The site on the DUF4248 domain-containing protein from Prevotella sp. posed a mixed chemical problem. It combined aromatic and aliphatic side chains, which favor burial, with amides, acidic groups and loop backbone, which need hydrogen-bond partners once water is displaced. A binder had to cover the former without stranding the latter. All structures and binding outcomes described here were predicted computationally, and none was measured.

Target sequence: MKTNRTFKRTELAMLYFPEIQPRSAWQKLREWICNNPQLHRLDQTGRRSFTPAEVSLIFEVLGEPDG

Starting sequence of the 81-residue minibinder: SREEALRIIEEARREARRAGLSEEDAEELKRALLEMLRGEDEERFYRVHRRLNRRASRKGRRPFRNFINDNYGVIYRAAQQ

Here is the predicted structure of the unmutated complex.
């Protein structure tokens, strides 16, 4: 998906890891985010979604999901 | 460690080739990662990675992207020493 829209955390994670359970997909995506200095600030307590600007940054830094 | 980071950088070059990228593209990736490891130019790596992800074959793009993102932290931390 190439749209620059709001995504729930698990929704975005499942684009990157469609073969595993949503919680596990989020855990893996969160690891990528936390280990990247351009993205680690996006790992904020209490947030359940990413804004369109945040999604665009994630796609730019990590690469777009294949779907 | 620096030693682990160097092994990852060489494997990243191989992953790029497995993803259908040319020898020139794979060497460009390796150089960009080495520059990042030496603390010289992190921005070049991000530009190269974005371009190569778009150029990678449809079948190989996902393993290539995943390898880089899974191992990015090791290289970054080694560069901080």
């Amino acid at each position: 998906m190439k749209t620059n829209r709001t995504f729930k955390r698990t929704e975005l994670a499942m684009l990157y890891f469609p073969e595993i359970q949503p919680r596990s997909a989020w855990q893996k995506l969160r690891e990528w985010i936390c280990n990247n200095p351009q993205l680690h600030r996006l790992d904020q307590t209490g947030r359940r979604s990413f804004t369109p600007a945040e999604v665009s940054l994630i796609f730019e830094v990590l690469g777009e999901p294949d779907g | 460690s620096r030693e682990e980071a160097l092994r990852i950088i060489e494997e990243a070059r191989r992953e790029a080739r497995r993803a259908g990228l040319s020898e020139e593209d794979a060497e460009e990736l390796k150089r960009a990662l080495l520059e990042m490891l030496r603390g010289e130019d992190e921005e070049r790596f991000y530009r190269v990675h974005r371009r190569l992800n778009r150029r990678a074959s449809r079948k190989g793009r996902r393993p290539f992207r995943n390898f880089i993102n899974d191992n990015y932290g090791v290289i970054y931390r080694a560069a901080q020493q």

The starting model engaged the target through binder helices 3 and 4. Helix 3 lay against target Q38 and E60. Helix 4 reached target Y16, P18, E19, W32, N36 and P37, along with the stretch from L62 to P65. Each design was made from, and compared with, the best sequence up to that point, termed the template. All mutations were in the binder, and the contact partners named for them belong to the target.

The first design combined D70Q and G73A in helix 4, where D70 had hydrogen-bonded to target W32 and G73 had grazed N35. Predicted binding was reduced. Q70 kept the hydrogen bond and A73 packed against N35, so the contacts offered no explanation, and neither mutation could be singled out.

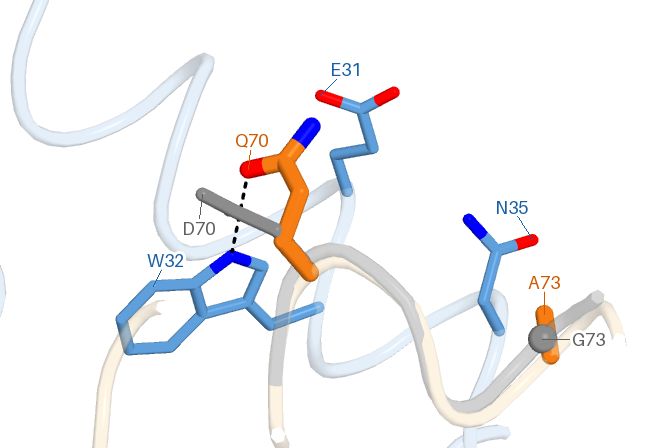
D70Q and G73A near target E31, W32 and N35, with old side chains in gray, new ones in orange and target residues in blue. The close-ups each come from a single predicted structure, whose polar contacts are dashed; the discussion ignores those that don't recur across predictions.

R77Y replaced a helix 4 arginine that had made marginal contact with target N35. This design had reduced predicted binding. The tyrosine engaged N35 no more closely, and a rigid ring may have been less able than a flexible, charged chain to reach that amide.

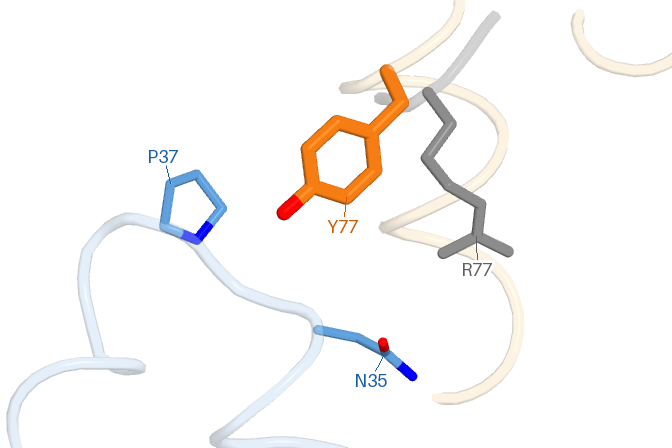
R77Y beside target N35 and P37.

Y72W enlarged a helix 4 ring that had rested on target N36 and P37. Predicted binding fell. Tryptophan lay on the same residues, suggesting that its added bulk found nothing further to cover on this partly polar loop.

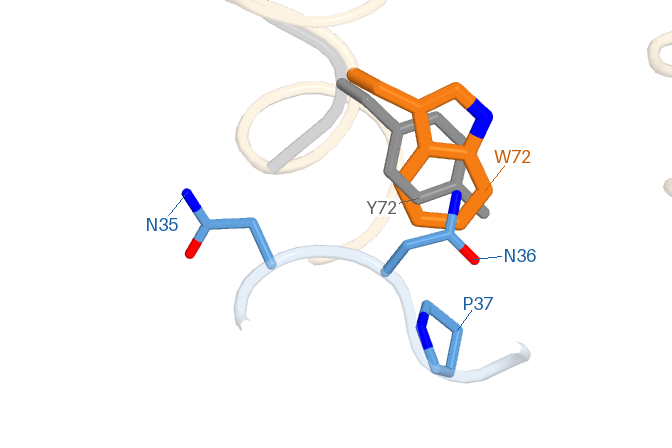
Y72W with target N35, N36 and P37.

H49Y in helix 3 was paired with D70I in helix 4. H49 had only brushed target V61 and L62, whereas D70 had hydrogen-bonded to W32. Predicted binding was greatly reduced, and the complex could not be modelled with confidence. Isoleucine cannot accept a hydrogen bond from the indole NH, a plausible cause, although this design alone could not separate the mutations.

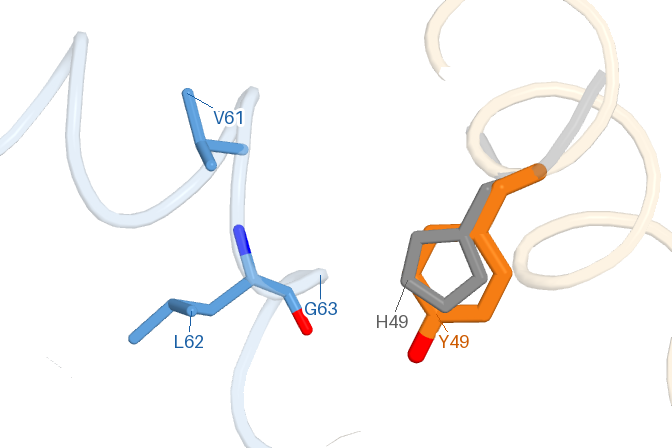
H49Y overlaid on the template's pose, near target V61, L62 and G63.

H49Y was then made by itself, replacing the same light contact with target V61 and L62. Predicted binding improved, and this design became the template. Y49 packed against L62 and hydrogen-bonded to its backbone. The longer side chain probably suited the end of this target helix by offering both a nonpolar ring and a hydroxyl. The result also implicated D70I in the preceding loss.

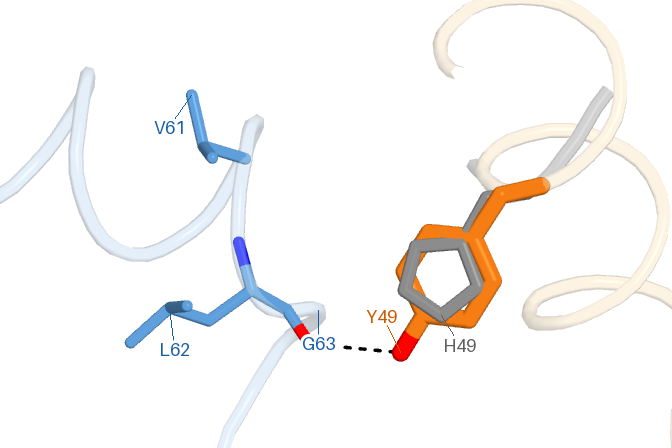
H49Y beside target V61, L62 and G63.

N53Y in helix 3 was combined with Y76W in helix 4. N53 had scarcely reached target G63 and E64, and Y76 had rested on P37. The pair improved predicted binding, and both mutations entered the template. Y53 lay against G63 and E64 and hydrogen-bonded to the E64 backbone, while W76 retained the P37 contact. A glycine leaves the main chain accessible to a flat ring, which may have favored Y53, but the contributions were not separated.

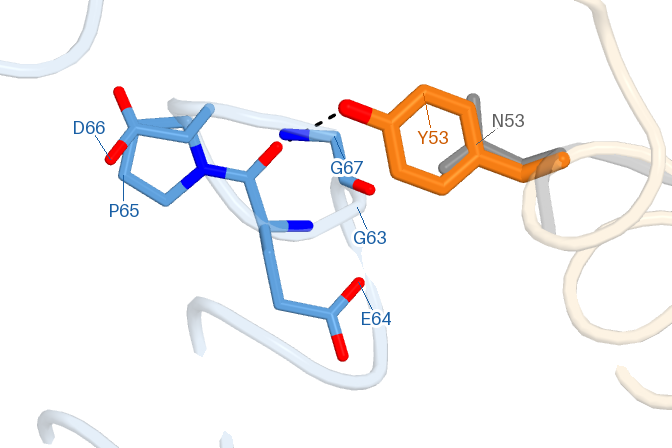
N53Y with the target segment from G63 to G67.

Y49R removed the tyrosine that had packed on target L62 and bonded to its backbone. A reduction in predicted binding followed. R49 hydrogen-bonded to Q38 and the V61 backbone and packed on V61. Elsewhere, binder Y53 and R65 gained contact with L62, but Y53 lost its packing and hydrogen bond at E64, and binder R77 lost a hydrogen bond it had formed to N35. The new interactions apparently did not repay this wider rearrangement.

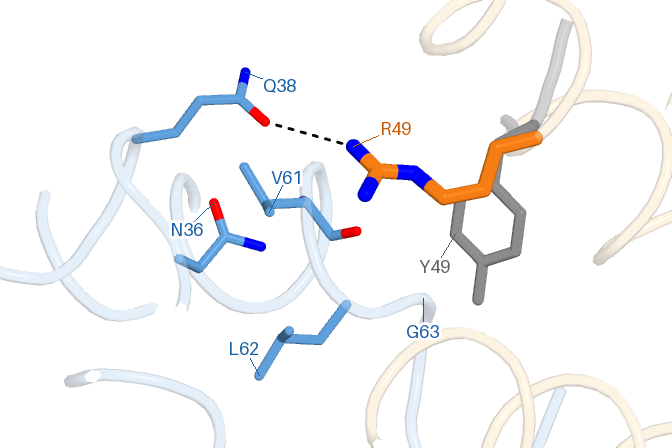
Y49R among target N36, Q38, V61, L62 and G63.

R65E and N66S altered adjacent helix 4 residues. R65 had packed on target Y16 and P65 and hydrogen-bonded to the backbones of Y16, E64 and P65, while N66 had lain against W32. Predicted binding dropped sharply, leaving no reliable model of the complex. Glutamate cannot donate to backbone carbonyls and would bring negative charge toward an acidic tail, while serine would cover less of W32. Either could have contributed.

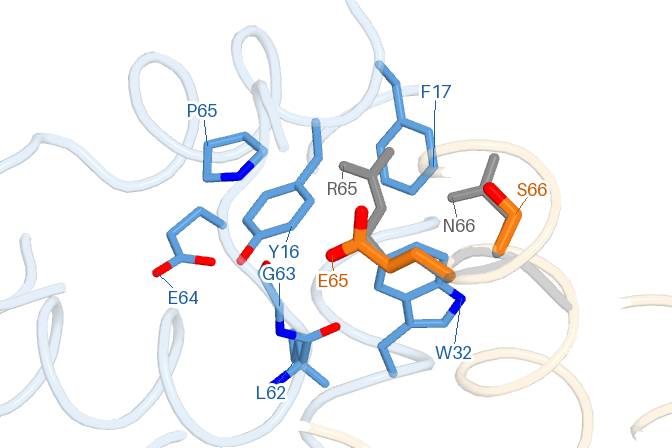
R65E and N66S overlaid on the template's pose, with target Y16, F17, W32 and L62 to P65.

N69V changed a helix 4 asparagine that had contacted target W32 and L62 and hydrogen-bonded to the L62 backbone. The mutation greatly reduced predicted binding, and the binder could not be placed with confidence. Despite the hydrophobic neighbors, the position probably required a polar group to satisfy the target main chain, which valine lacks.

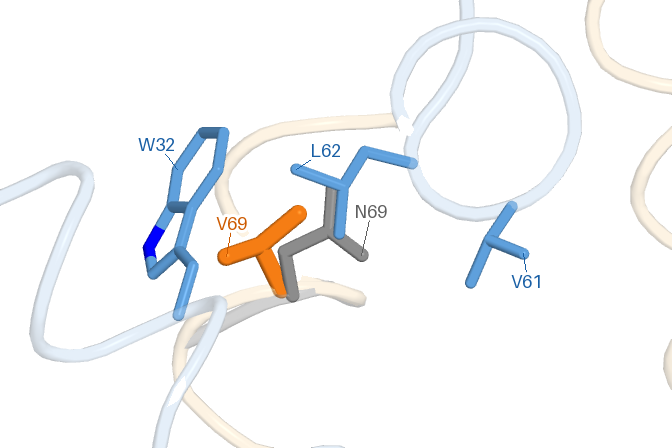
N69V overlaid on the template's pose, near target W32, V61 and L62.

Y53E and R65Y were introduced together. Y53 had covered target G63 and E64 and bonded to the E64 backbone, and R65 had packed on Y16 and P65 while bonding to the backbones of Y16, E64 and P65. The reduction in predicted binding was large. E53 made only glancing contact with G63 and E64, and Y65 packed on Y16 and W32 without the arginine's hydrogen bonds. Both positions had thus given up their bonds to the target's C-terminal tail, the likely source of the loss.

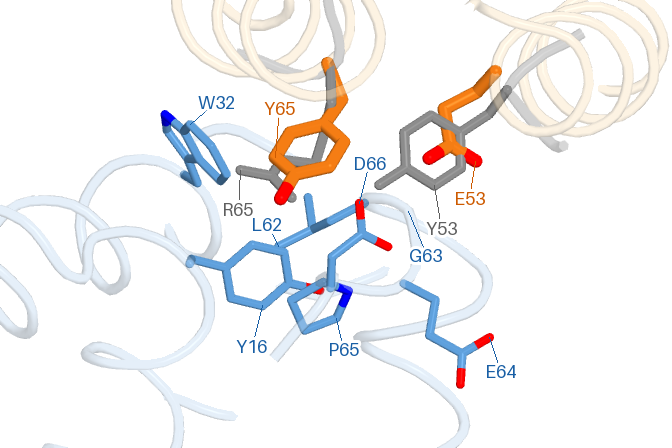
R65Y and Y53E with target Y16, W32 and L62 to D66.

R61E and N66D, both in helix 4, replaced an arginine that had packed on target G67 and bonded to its backbone, and an asparagine that had lain on W32. Predicted binding was much reduced. E61 had no persistent partner, although D66 still packed on W32. Binder Y53 also lost its packing on E64, and binder R65 its bond to the P65 backbone. The added negative charge may have repelled the acidic tail, though neither mutation was tested alone.

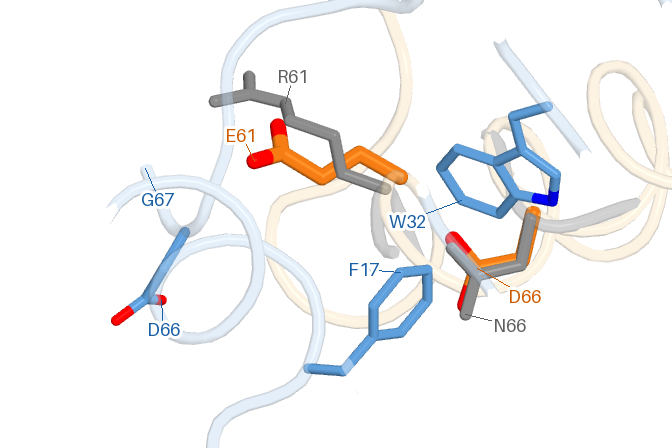
N66D and R61E with target F17, W32, D66 and G67.

R50H in helix 3 accompanied W76F in helix 4. R50 had lain against target E60, with which it formed a salt bridge in the starting model, and W76 had rested on P37. Together they caused a large fall in predicted binding. H50 hardly reached E60, while F76 remained on P37. A shorter, mostly neutral histidine was probably a poor partner for glutamate, but the smaller ring at position 76 may also have mattered.

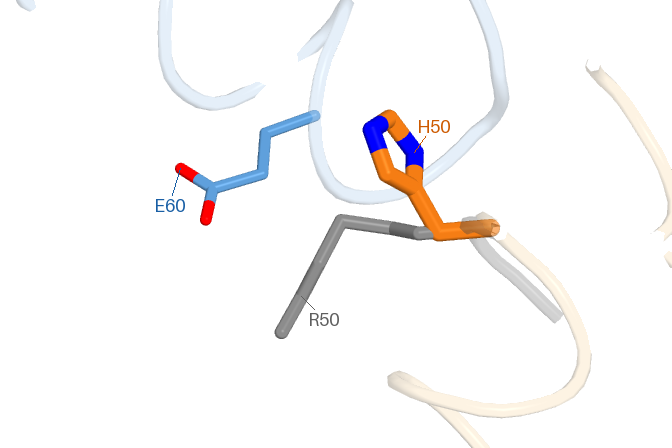
R50H opposite target E60.

Y46T in helix 3 was paired with N69S in helix 4. Y46 had packed on target Q38, and N69 had contacted W32 and L62 and bonded to the L62 backbone. Predicted binding was severely reduced, with no dependable bound arrangement. Both replacements were shorter and may have fallen short of their partners. The outcome was consistent with the sensitivity seen for N69V, but did not isolate either mutation.

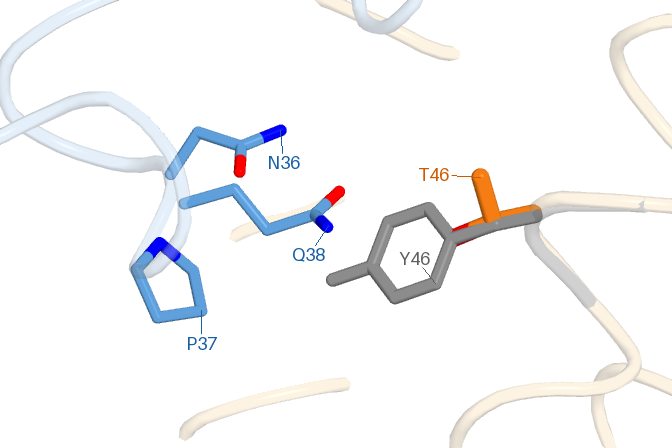
Y46T overlaid on the template's pose, near target N36, P37 and Q38.

Y53V removed the ring that had covered target G63 and E64 and bonded to the E64 backbone. Predicted binding was reduced. Valine made no lasting target contact, suggesting that this position needed tyrosine's reach and hydroxyl rather than hydrophobicity alone.

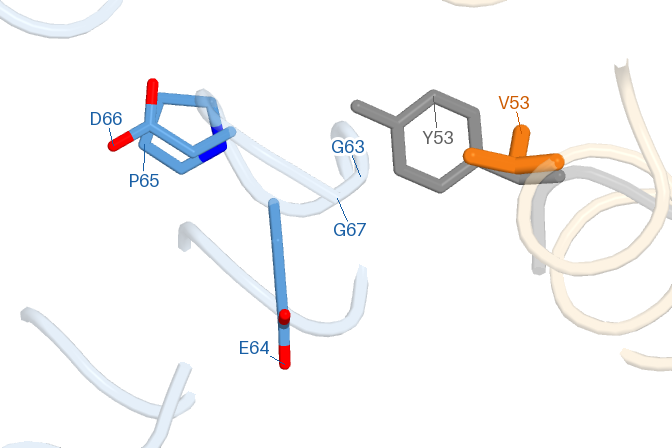
Y53V beside the target segment from G63 to G67.

R62N shortened a helix 4 arginine that, in the template, had only skimmed target P18 and E19. Predicted binding was greatly reduced, and the bound position became uncertain. Such slight contacts did not explain the size of the effect. R62 had formed a salt bridge with E19 in the starting model, so its charge may still have mattered.

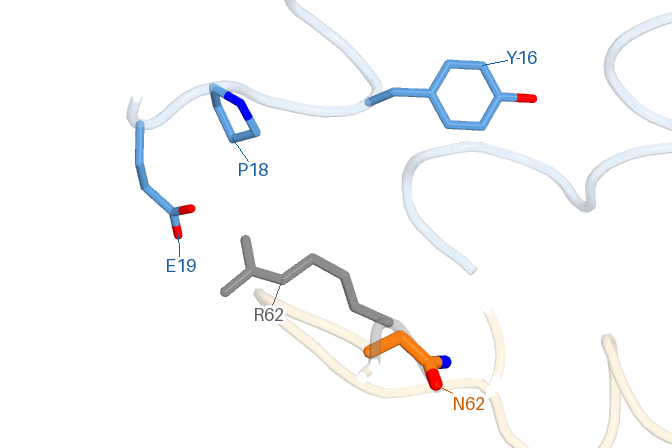
R62N overlaid on the template's pose, near target Y16, P18 and E19.

M36F in helix 2 was combined with Y72Q in helix 4. Binder M36 had made no consistent target contact, and Y72 had rested on target N36 and P37. This design showed improved predicted binding and became the template. F36 packed on P37, while Q72 packed on N36 and hydrogen-bonded to the N35 backbone. Binder E42 also gained contact with P37, and binder Y46 with N36 and P37. A slimmer, polar residue at position 72 may have let other side chains close around the proline, although neither mutation could be credited separately.

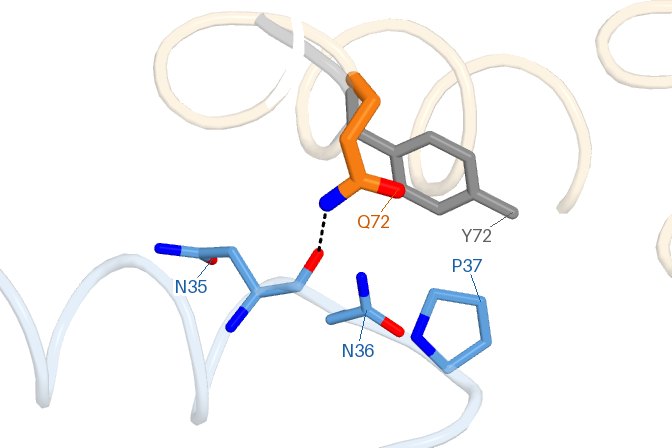
Y72Q with target N35, N36 and P37.

Y46F removed the hydroxyl from a helix 3 ring that now packed on target N36, P37, Q38 and V61. Predicted binding was essentially unchanged, and the template kept Y46. Phenylalanine made the same contacts, suggesting that the ring mattered more than the hydroxyl.

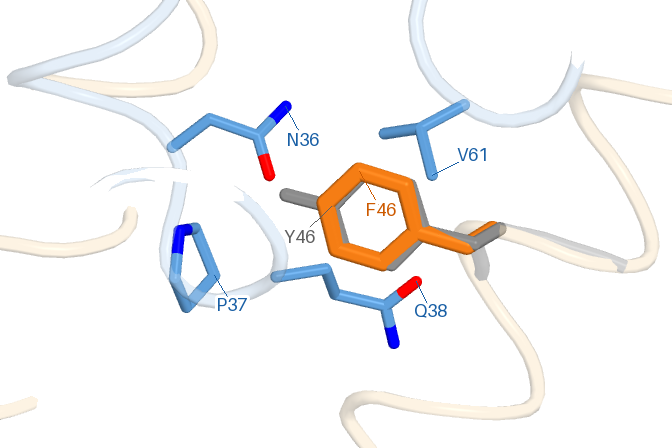
Y46F among target N36, P37, Q38 and V61.

The best design overall carried M36F, H49Y, N53Y, Y72Q and Y76W. Its predicted binding was greatly improved over the starting design, and its interface was modelled with confidence.

Final sequence: SREEALRIIEEARREARRAGLSEEDAEELKRALLEFLRGEDEERFYRVYRRLYRRASRKGRRPFRNFINDNQGVIWRAAQQ

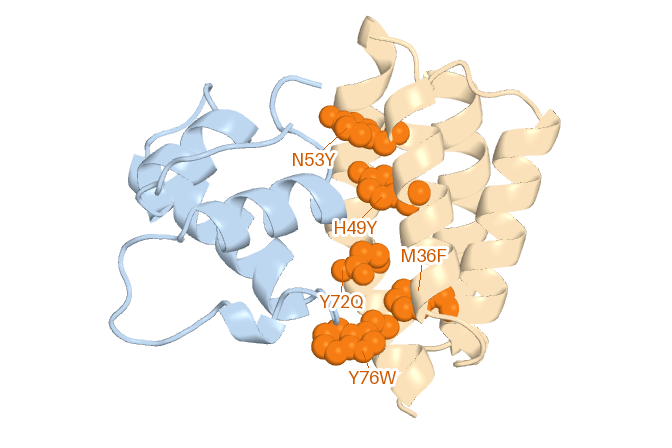
The final complex, with the target in pale blue, the binder in pale orange and side chains that differ from the start as orange spheres.

The predictions favored a binder that satisfied the target's exposed backbone while packing closely around it. Binder Y49 and N69 served target L62 in this way, Y53 served G63 and E64, and R65 and R61 engaged the tail through to G67. Around target P37, the favored arrangement placed aromatic rings at binder positions 36, 46 and 76, with either tyrosine or phenylalanine at 46. Binder Q72 and R77 supplied hydrogen bonds to target N35. Binder N66 and D70 met target W32 with packing and a hydrogen bond, respectively, while binder R50 and R62 provided positive charge near target E60 and E19.

The predictions disfavored aliphatic residues at binder positions 53, 69 and 70, arginine at 49, tryptophan at 72, tyrosine at 77 and asparagine at 62. Designs that added acidic residues facing the target's tail, or shortened binder R50, also had much lower predicted binding, although that evidence came only from paired mutations.